# Reading a minibinder interface on a NadR/Ttd14 AAA domain-containing protein

Target, from unclassified Bacteroidota: MFRIAIIGPESSGKSTLARFIEKEFDGYLVDEYAREYLLNFENPSKYSMEDLIEIAKVQFDKSTSIDSNKKICICDTEMLTMKIWAEDKFKYCPKKIETLFQNQKFDLYILCKPDIKWEFDILREDEDRRDYIFDIYKKYCNVFDFNYIEIKGDRKSRNNIIKKYLSN

Starting 75-residue binder: QLTEEEMAEIVEAILRKEFGDDKVDLVLKLLNGDDDDDGDDPVAVASKEEKKLVREFIFRRNLLASAIVEYLKNQ

A model of the two together, with the target as the first chain:
């Protein structure tokens, strides 16, 4: 099974691209568990490191216990995302998440660049932070020698690029 | 108890003793450095040996921080 990871900052179009690949290539989609987990919170911004560890464990299990004949899986986020999240929020990554990160394996990482046009009007004060987070993803992809591509542009352009790339 | 800043200082001091100041300075330049005059990200053009050093540093830094947090929780 060819394993694809979708990574990038919040509101960078990860879920939309993941669903496109699922549909276009008849892939197995592993959705981001964190959204489901945090919906149970009265205040989703008040979580602990223990919550991140639980999210990471469930996400990792979902991505590694696939029972399917499909040739491609698409994981909407994974352990690099959890590592960056822990380091950004709590200033370190705990051993439990580091171990999962060291054990994960993907054939391709797709790094989504924040869509500047439609997010610029609504989240202007957060623009620099999403660019900062994107640069952290890119630095780690280079540090760990991941096979990765950057994807940018509008939805139609992104879909066309990915369709060409994965059809080879 | 320990602030995030105090923990970072303790962890960096330990890393400097373990790796040596020259290696720590190199790693921090690679991780925090801006593109050079030619527009290249320092990490993207780093050697295999330099990338390996950066990976070892990041893993050790996080392991030390985890150990400190776990120790303090048990006090």
């Amino acid at each position: 099974m060819f394993r694809i990871a979708i990574i990038g900052p919040e509101s960078s179009g990860k879920s939309t691209l993941a669903r496109f690949i699922e549909k276009e290539f008849d892939g197995y989609l592993v959705d981001e568990y964190a959204r489901e987990y945090l919906l149970n919170f009265e205040n989703p911004s008040k979580y602990s490191m223990e919550d991140l560890i639980e999210i990471a464990k469930v996400q990792f299990d979902k991505s590694t216990s696939i029972d399917s004949n499909k040739k491609i899986c698409i994981c909407d986020t994974e352990m690099l995302t959890m590592k960056i999240w822990a380091e950004d929020k709590f200033k370190y990554c705990p051993k439990k998440i580091e171990t999962l990160f060291q054990n994960q394996k993907f054939d391709l990482y797709i790094l989504c660049k924040p869509d500047i046009k439609w997010e610029f009007d609504i989240l202007r004060e957060d623009e620099d932070r999403r660019d900062y987070i994107f640069d952290i993803y890119k630095k780690y992809c280079n540090v760990f020698d991941f096979n990765y591509i950057e994807i940018k542009g509008d939805r139609k352009s992104r879909n066309n690029i990915i369709k060409k790339y994965l059809s080879n | 108890q320990l602030t995030e800043e105090e923990m970072a200082e303790i962890v960096e001091a330990i890393l400097r003793k373990e790796f040596g100041d020259d290696k720590v300075d190199l790693v921090l330049k690679l991780l925090n450095g801006d593109d050079d005059d030619d527009g290249d990200d320092p990490v993207a053009v780093a050697s295999k040996e330099e990338k390996k050093l950066v990976r070892e540093f990041i893993f050790r830094r996080n392991l030390l921080a985890s150990a400190i947090v776990e120790y303090l929780k048990n006090q």

The site spans target residues from K83 to Q102 and from D135 to D145, in both helices and loops. All structures and outcomes here come from computation, not from measured binding. Each variant is compared with the parent sequence, the best design up to that point. Edits always name binder residues.

## Helices 3 and 1

Is R55G, in helix 3, predicted to be affinity-enhancing, affinity-reducing or affinity-neutral?

Result: Strongly affinity-reducing in the prediction. R55 lies against target V143 and F144, hydrogen-bonds to the V143 backbone and forms a salt bridge with D145. The variant cannot be placed reliably, probably because glycine removes that side chain and loosens the helix.

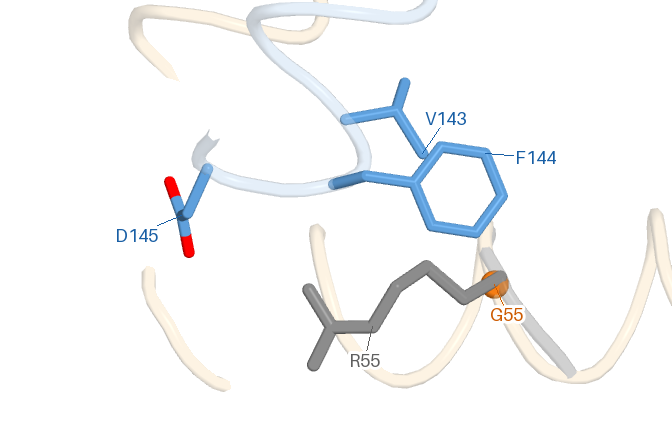
R55G overlaid beside target V143, F144 and D145, with the old side chain gray, the new one orange and target residues blue. Dashes in these pictures mark polar contacts in a single prediction; the discussion ignores those that don't recur across predictions.

How is predicted binding affected by F59V, in helix 3?

Result: Negatively. F59 rests on target E98, F101, Q102 and F144, whereas valine only grazes E98 and Q102. The smaller side chain probably covers too little, even though binder E4 gains contact with target F90.

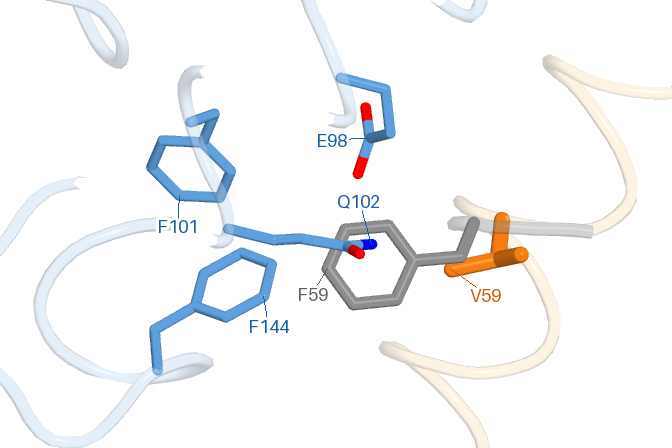
F59V beside target E98, F101, Q102 and F144.

Up, down or flat: where does E4D, in helix 1, take modelled binding?

Result: Up, and E4D joins the parent sequence. Both acidic residues sit against target K91, so the contacts do not explain the gain.

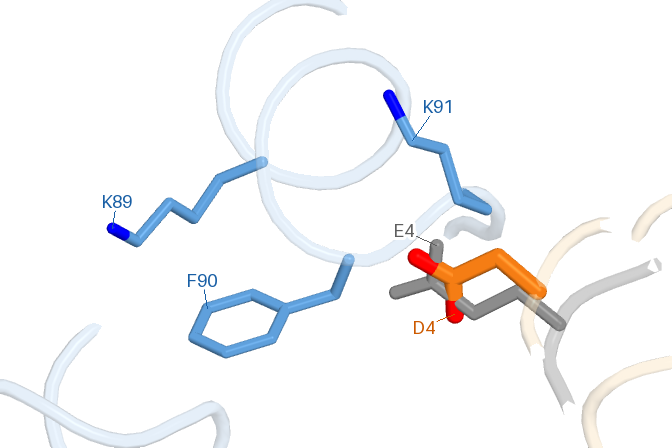
E4D beside target K89, F90 and K91.

## Helix 2 and the V143 patch

Would dropping L31P, in helix 2, mean missing a better predicted binder?

Result: No, predicted binding falls steeply. L31 only brushes target K139 and V143. Proline makes no lasting contact and the binder docks differently, perhaps because proline distorts the helix.

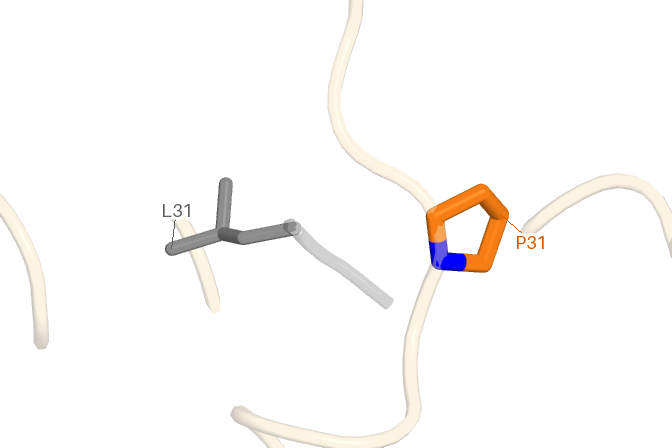
L31P in overlay, with no target residue near enough to be drawn.

Which predicted category fits L31M in helix 2 with K51A and R55K in helix 3?

Result: Strongly affinity-reducing, with no dependable docking. In the parent sequence, L31 grazes the target, K51 pairs with target D145, and R55 grips V143 and F144. Alanine cannot form a salt bridge and lysine lacks arginine's broad hydrogen-bonding tip, but no single edit can be blamed.

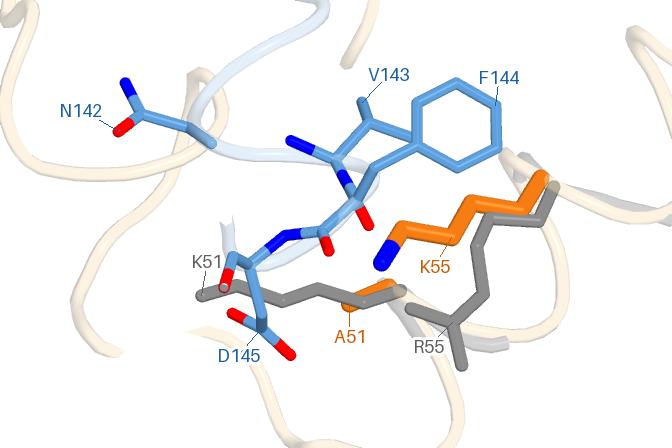
R55K and K51A overlaid beside target N142, V143, F144 and D145.

How does modelled binding respond to L31S?

Result: Negatively. Serine grazes target K139 but no longer V143. Binder K51 gains a hydrogen bond, while L30 and D41 lose theirs to target K139 and N142, and F59 leaves target F101. Leucine may support the surrounding structure more than it touches the target.

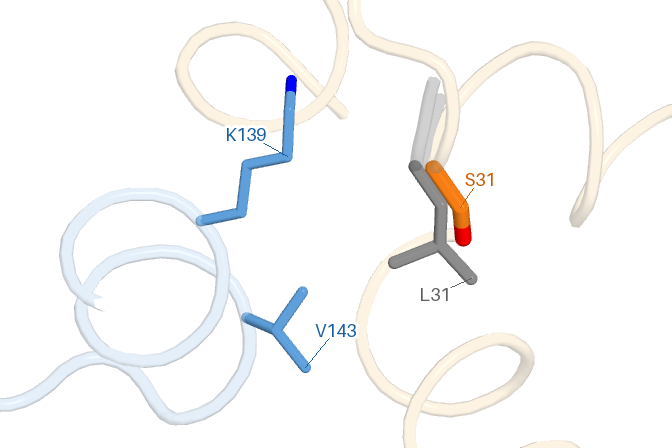
L31S beside target K139 and V143.

## Helix 3 at the Y92 loop

Does S66E send predicted binding up, down or neither?

Result: Up, so S66E is carried forward. Serine touches only target Y92 in the parent sequence. Glutamate also reaches P94 and hydrogen-bonds to the K95 backbone, which plausibly helps. Binder D35 gains a salt bridge with target K138. F59 loses target F101, Q102 and F144, suggesting those contacts are dispensable here.

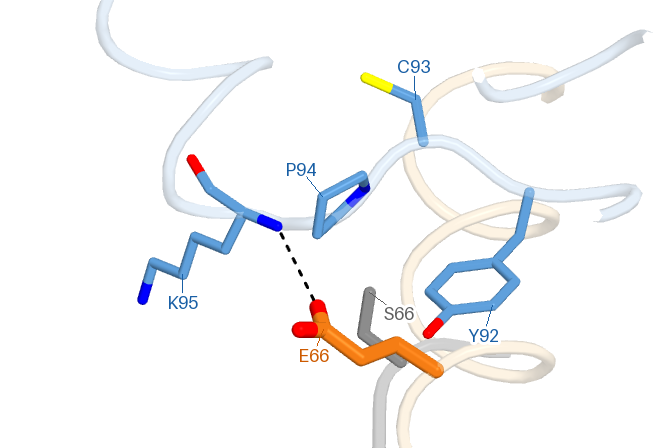
S66E beside target Y92, C93, P94 and K95.

Would skipping D41N, in the binder loop, with N62F and A65G cost us a better predicted binder?

Result: No, predicted binding is much weaker, and the pose is uncertain. D41 pairs with target K139 and hydrogen-bonds to N142. N62 hydrogen-bonds to target E87 and the C93 backbone, while A65 touches Y92. The edits remove a charge, a polar amide and a helix-favoring methyl group, and any could matter.

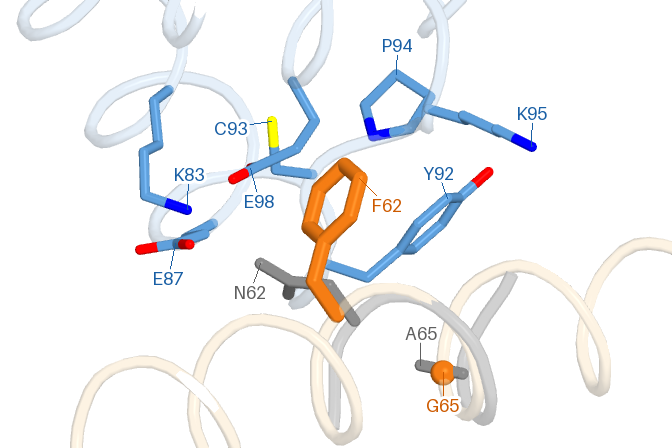
N62F and A65G overlaid beside target residues including E87, Y92 and C93.

Is E66W expected to enhance affinity, reduce it or leave it alone?

Result: It sharply reduces predicted affinity. Tryptophan keeps target Y92 but loses P94 and the K95 backbone bond. Its bulky ring, unable to replace glutamate as a hydrogen-bond acceptor, seems a poor fit.

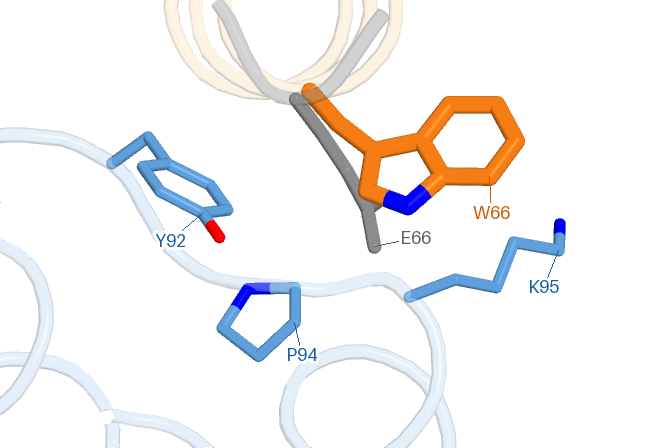
E66W beside target Y92, P94 and K95.

## The binder loop and helix 3

How is predicted binding affected by V43M, in the loop?

Result: Hardly at all, so the parent sequence stands. Methionine keeps valine's contacts with target K139 and V143 and adds N142. Binder K51 also gains contact with N142 while A44 loses it, so the changes may offset one another.

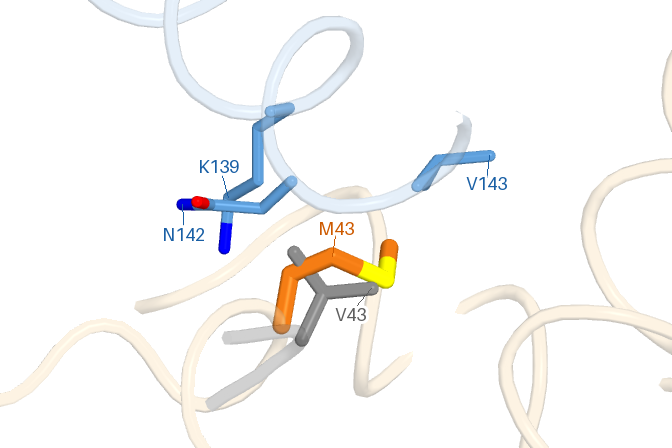
V43M beside target K139, N142 and V143.

Up, down or flat: what is predicted for A44S in the loop with E66M and V69M in helix 3?

Result: Far down. Position 44 still touches target N142, and position 69 still touches Y92. M66 retains target Y92 and P94 but loses the K95 backbone bond. Binder N62 loses target E87 and A65 loses Y92, despite some gains around K139 to D145. The lost hydrogen bonds may matter, though the edits cannot be separated.

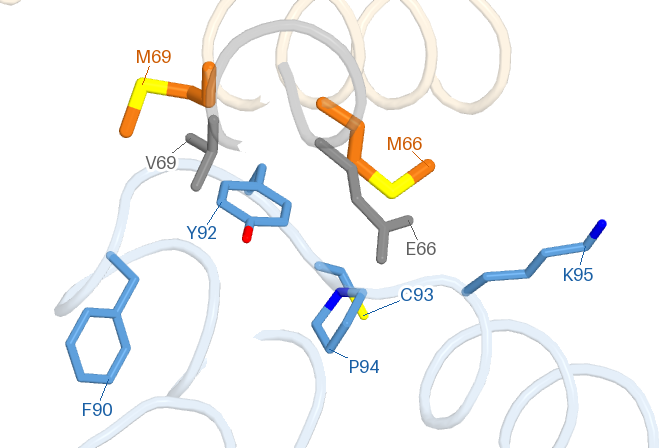
E66M and V69M beside target residues including Y92, P94 and K95.

Would leaving out the loop edit D35E mean overlooking a better predicted binder?

Result: No, modelled binding is about the same, and D35 stays. Either acid forms a salt bridge with target K138, so the extra length appears unimportant.

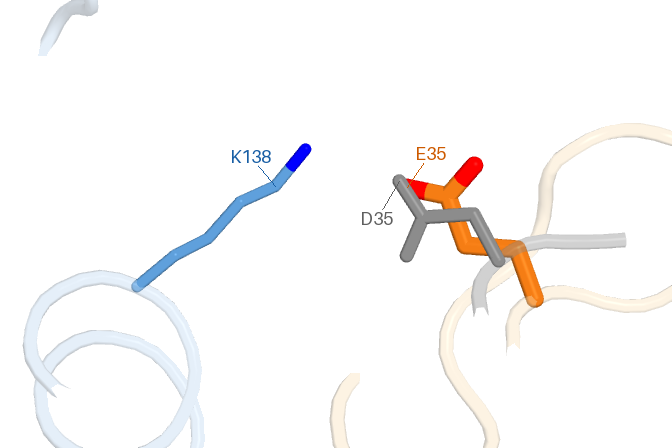
D35E beside target K138.

How would you categorise the predicted effect of the loop edits G33A, D34K and V43M together?

Result: Affinity-enhancing, and all three enter the parent sequence. Position 33 keeps its backbone hydrogen bond to target K139, and position 34 has no persistent contact before or after. M43 adds target N142, and binder G39 gains a backbone bond to target K138. V43M alone changes little, so the gain presumably needs one or both other edits, perhaps through loop shape.

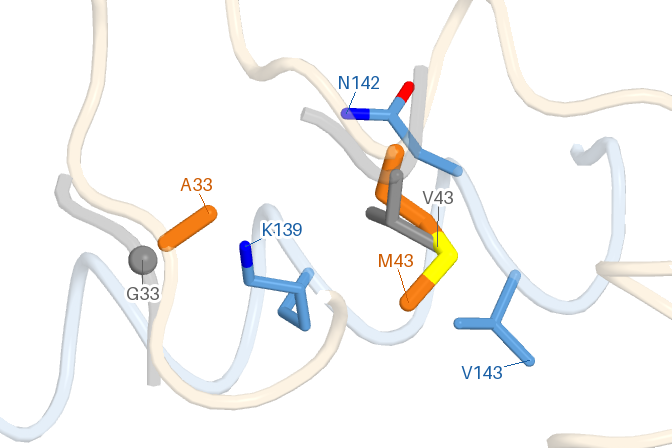
V43M and G33A beside target K139, N142 and V143.

What happens to modelled binding with A33E and D35V in the loop and N62Q in helix 3?

Result: It declines. E33 keeps the backbone bond to target K139. V35 avoids the like charge of target D135 but gives up the K138 salt bridge. Q62 hydrogen-bonds to target K83 and E98, leaving asparagine's partners E87, Y92 and C93. Either loss could contribute.

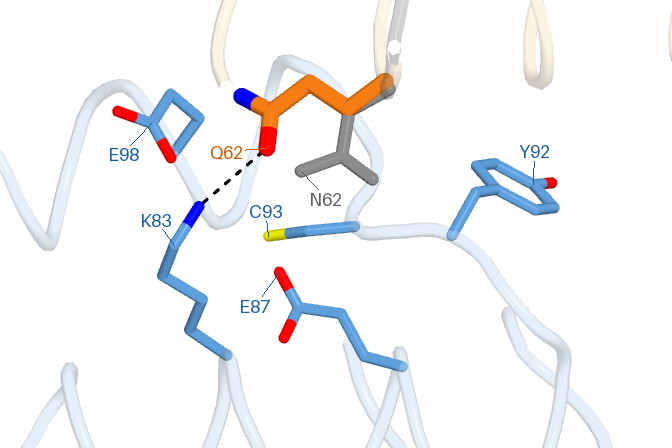
N62Q beside target K83, E87, Y92, C93 and E98.

Does predicted binding rise, fall or stay flat with I58E, in helix 3?

Result: It falls a long way, and no trustworthy pose emerges. I58 nestles against target Y140, so burying a charge at this hydrophobic contact is the likely problem.

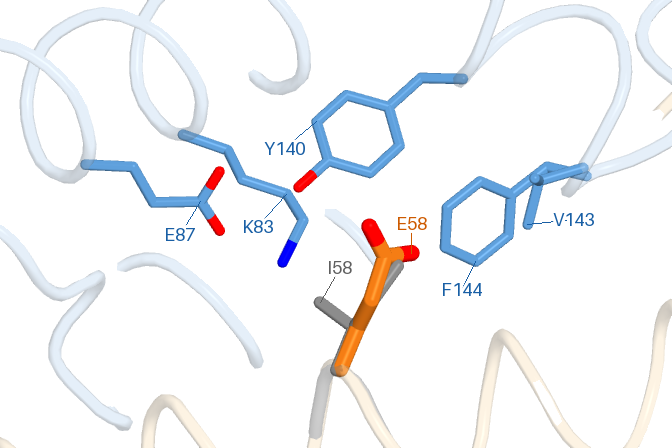
I58E overlaid beside target K83, E87, Y140, V143 and F144.

## What this target wants

The best design carries E4D, G33A, D34K, V43M and S66E. It has a confidently modelled interface and far better predicted binding than the start.

Final sequence: QLTDEEMAEIVEAILRKEFGDDKVDLVLKLLNAKDDDDGDDPMAVASKEEKKLVREFIFRRNLLAEAIVEYLKNQ

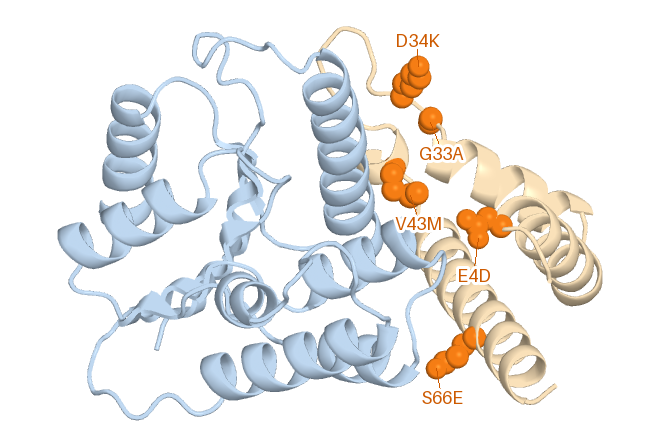
The final complex, with the target pale blue, the binder pale orange and changed side chains as orange spheres.

The predictions favor an interface carried by binder helix 3: arginine at 55 against target V143 and F144, hydrophobic isoleucine at 58 against Y140, phenylalanine over valine at 59, and glutamate at 66 reaching the K95 backbone. Binder K51 and N62 supply polar contacts, and A65 and V69 cover target Y92, though these four are edited only in combinations.

Elsewhere, the predictions favor aspartate at 4 and leucine at 31. The best loop offers acids at 35 and 41 to target K138 and K139, and position 43 accepts valine or methionine. They disfavor glycine at 55, a negative charge at 58, tryptophan at 66, and proline or serine at 31.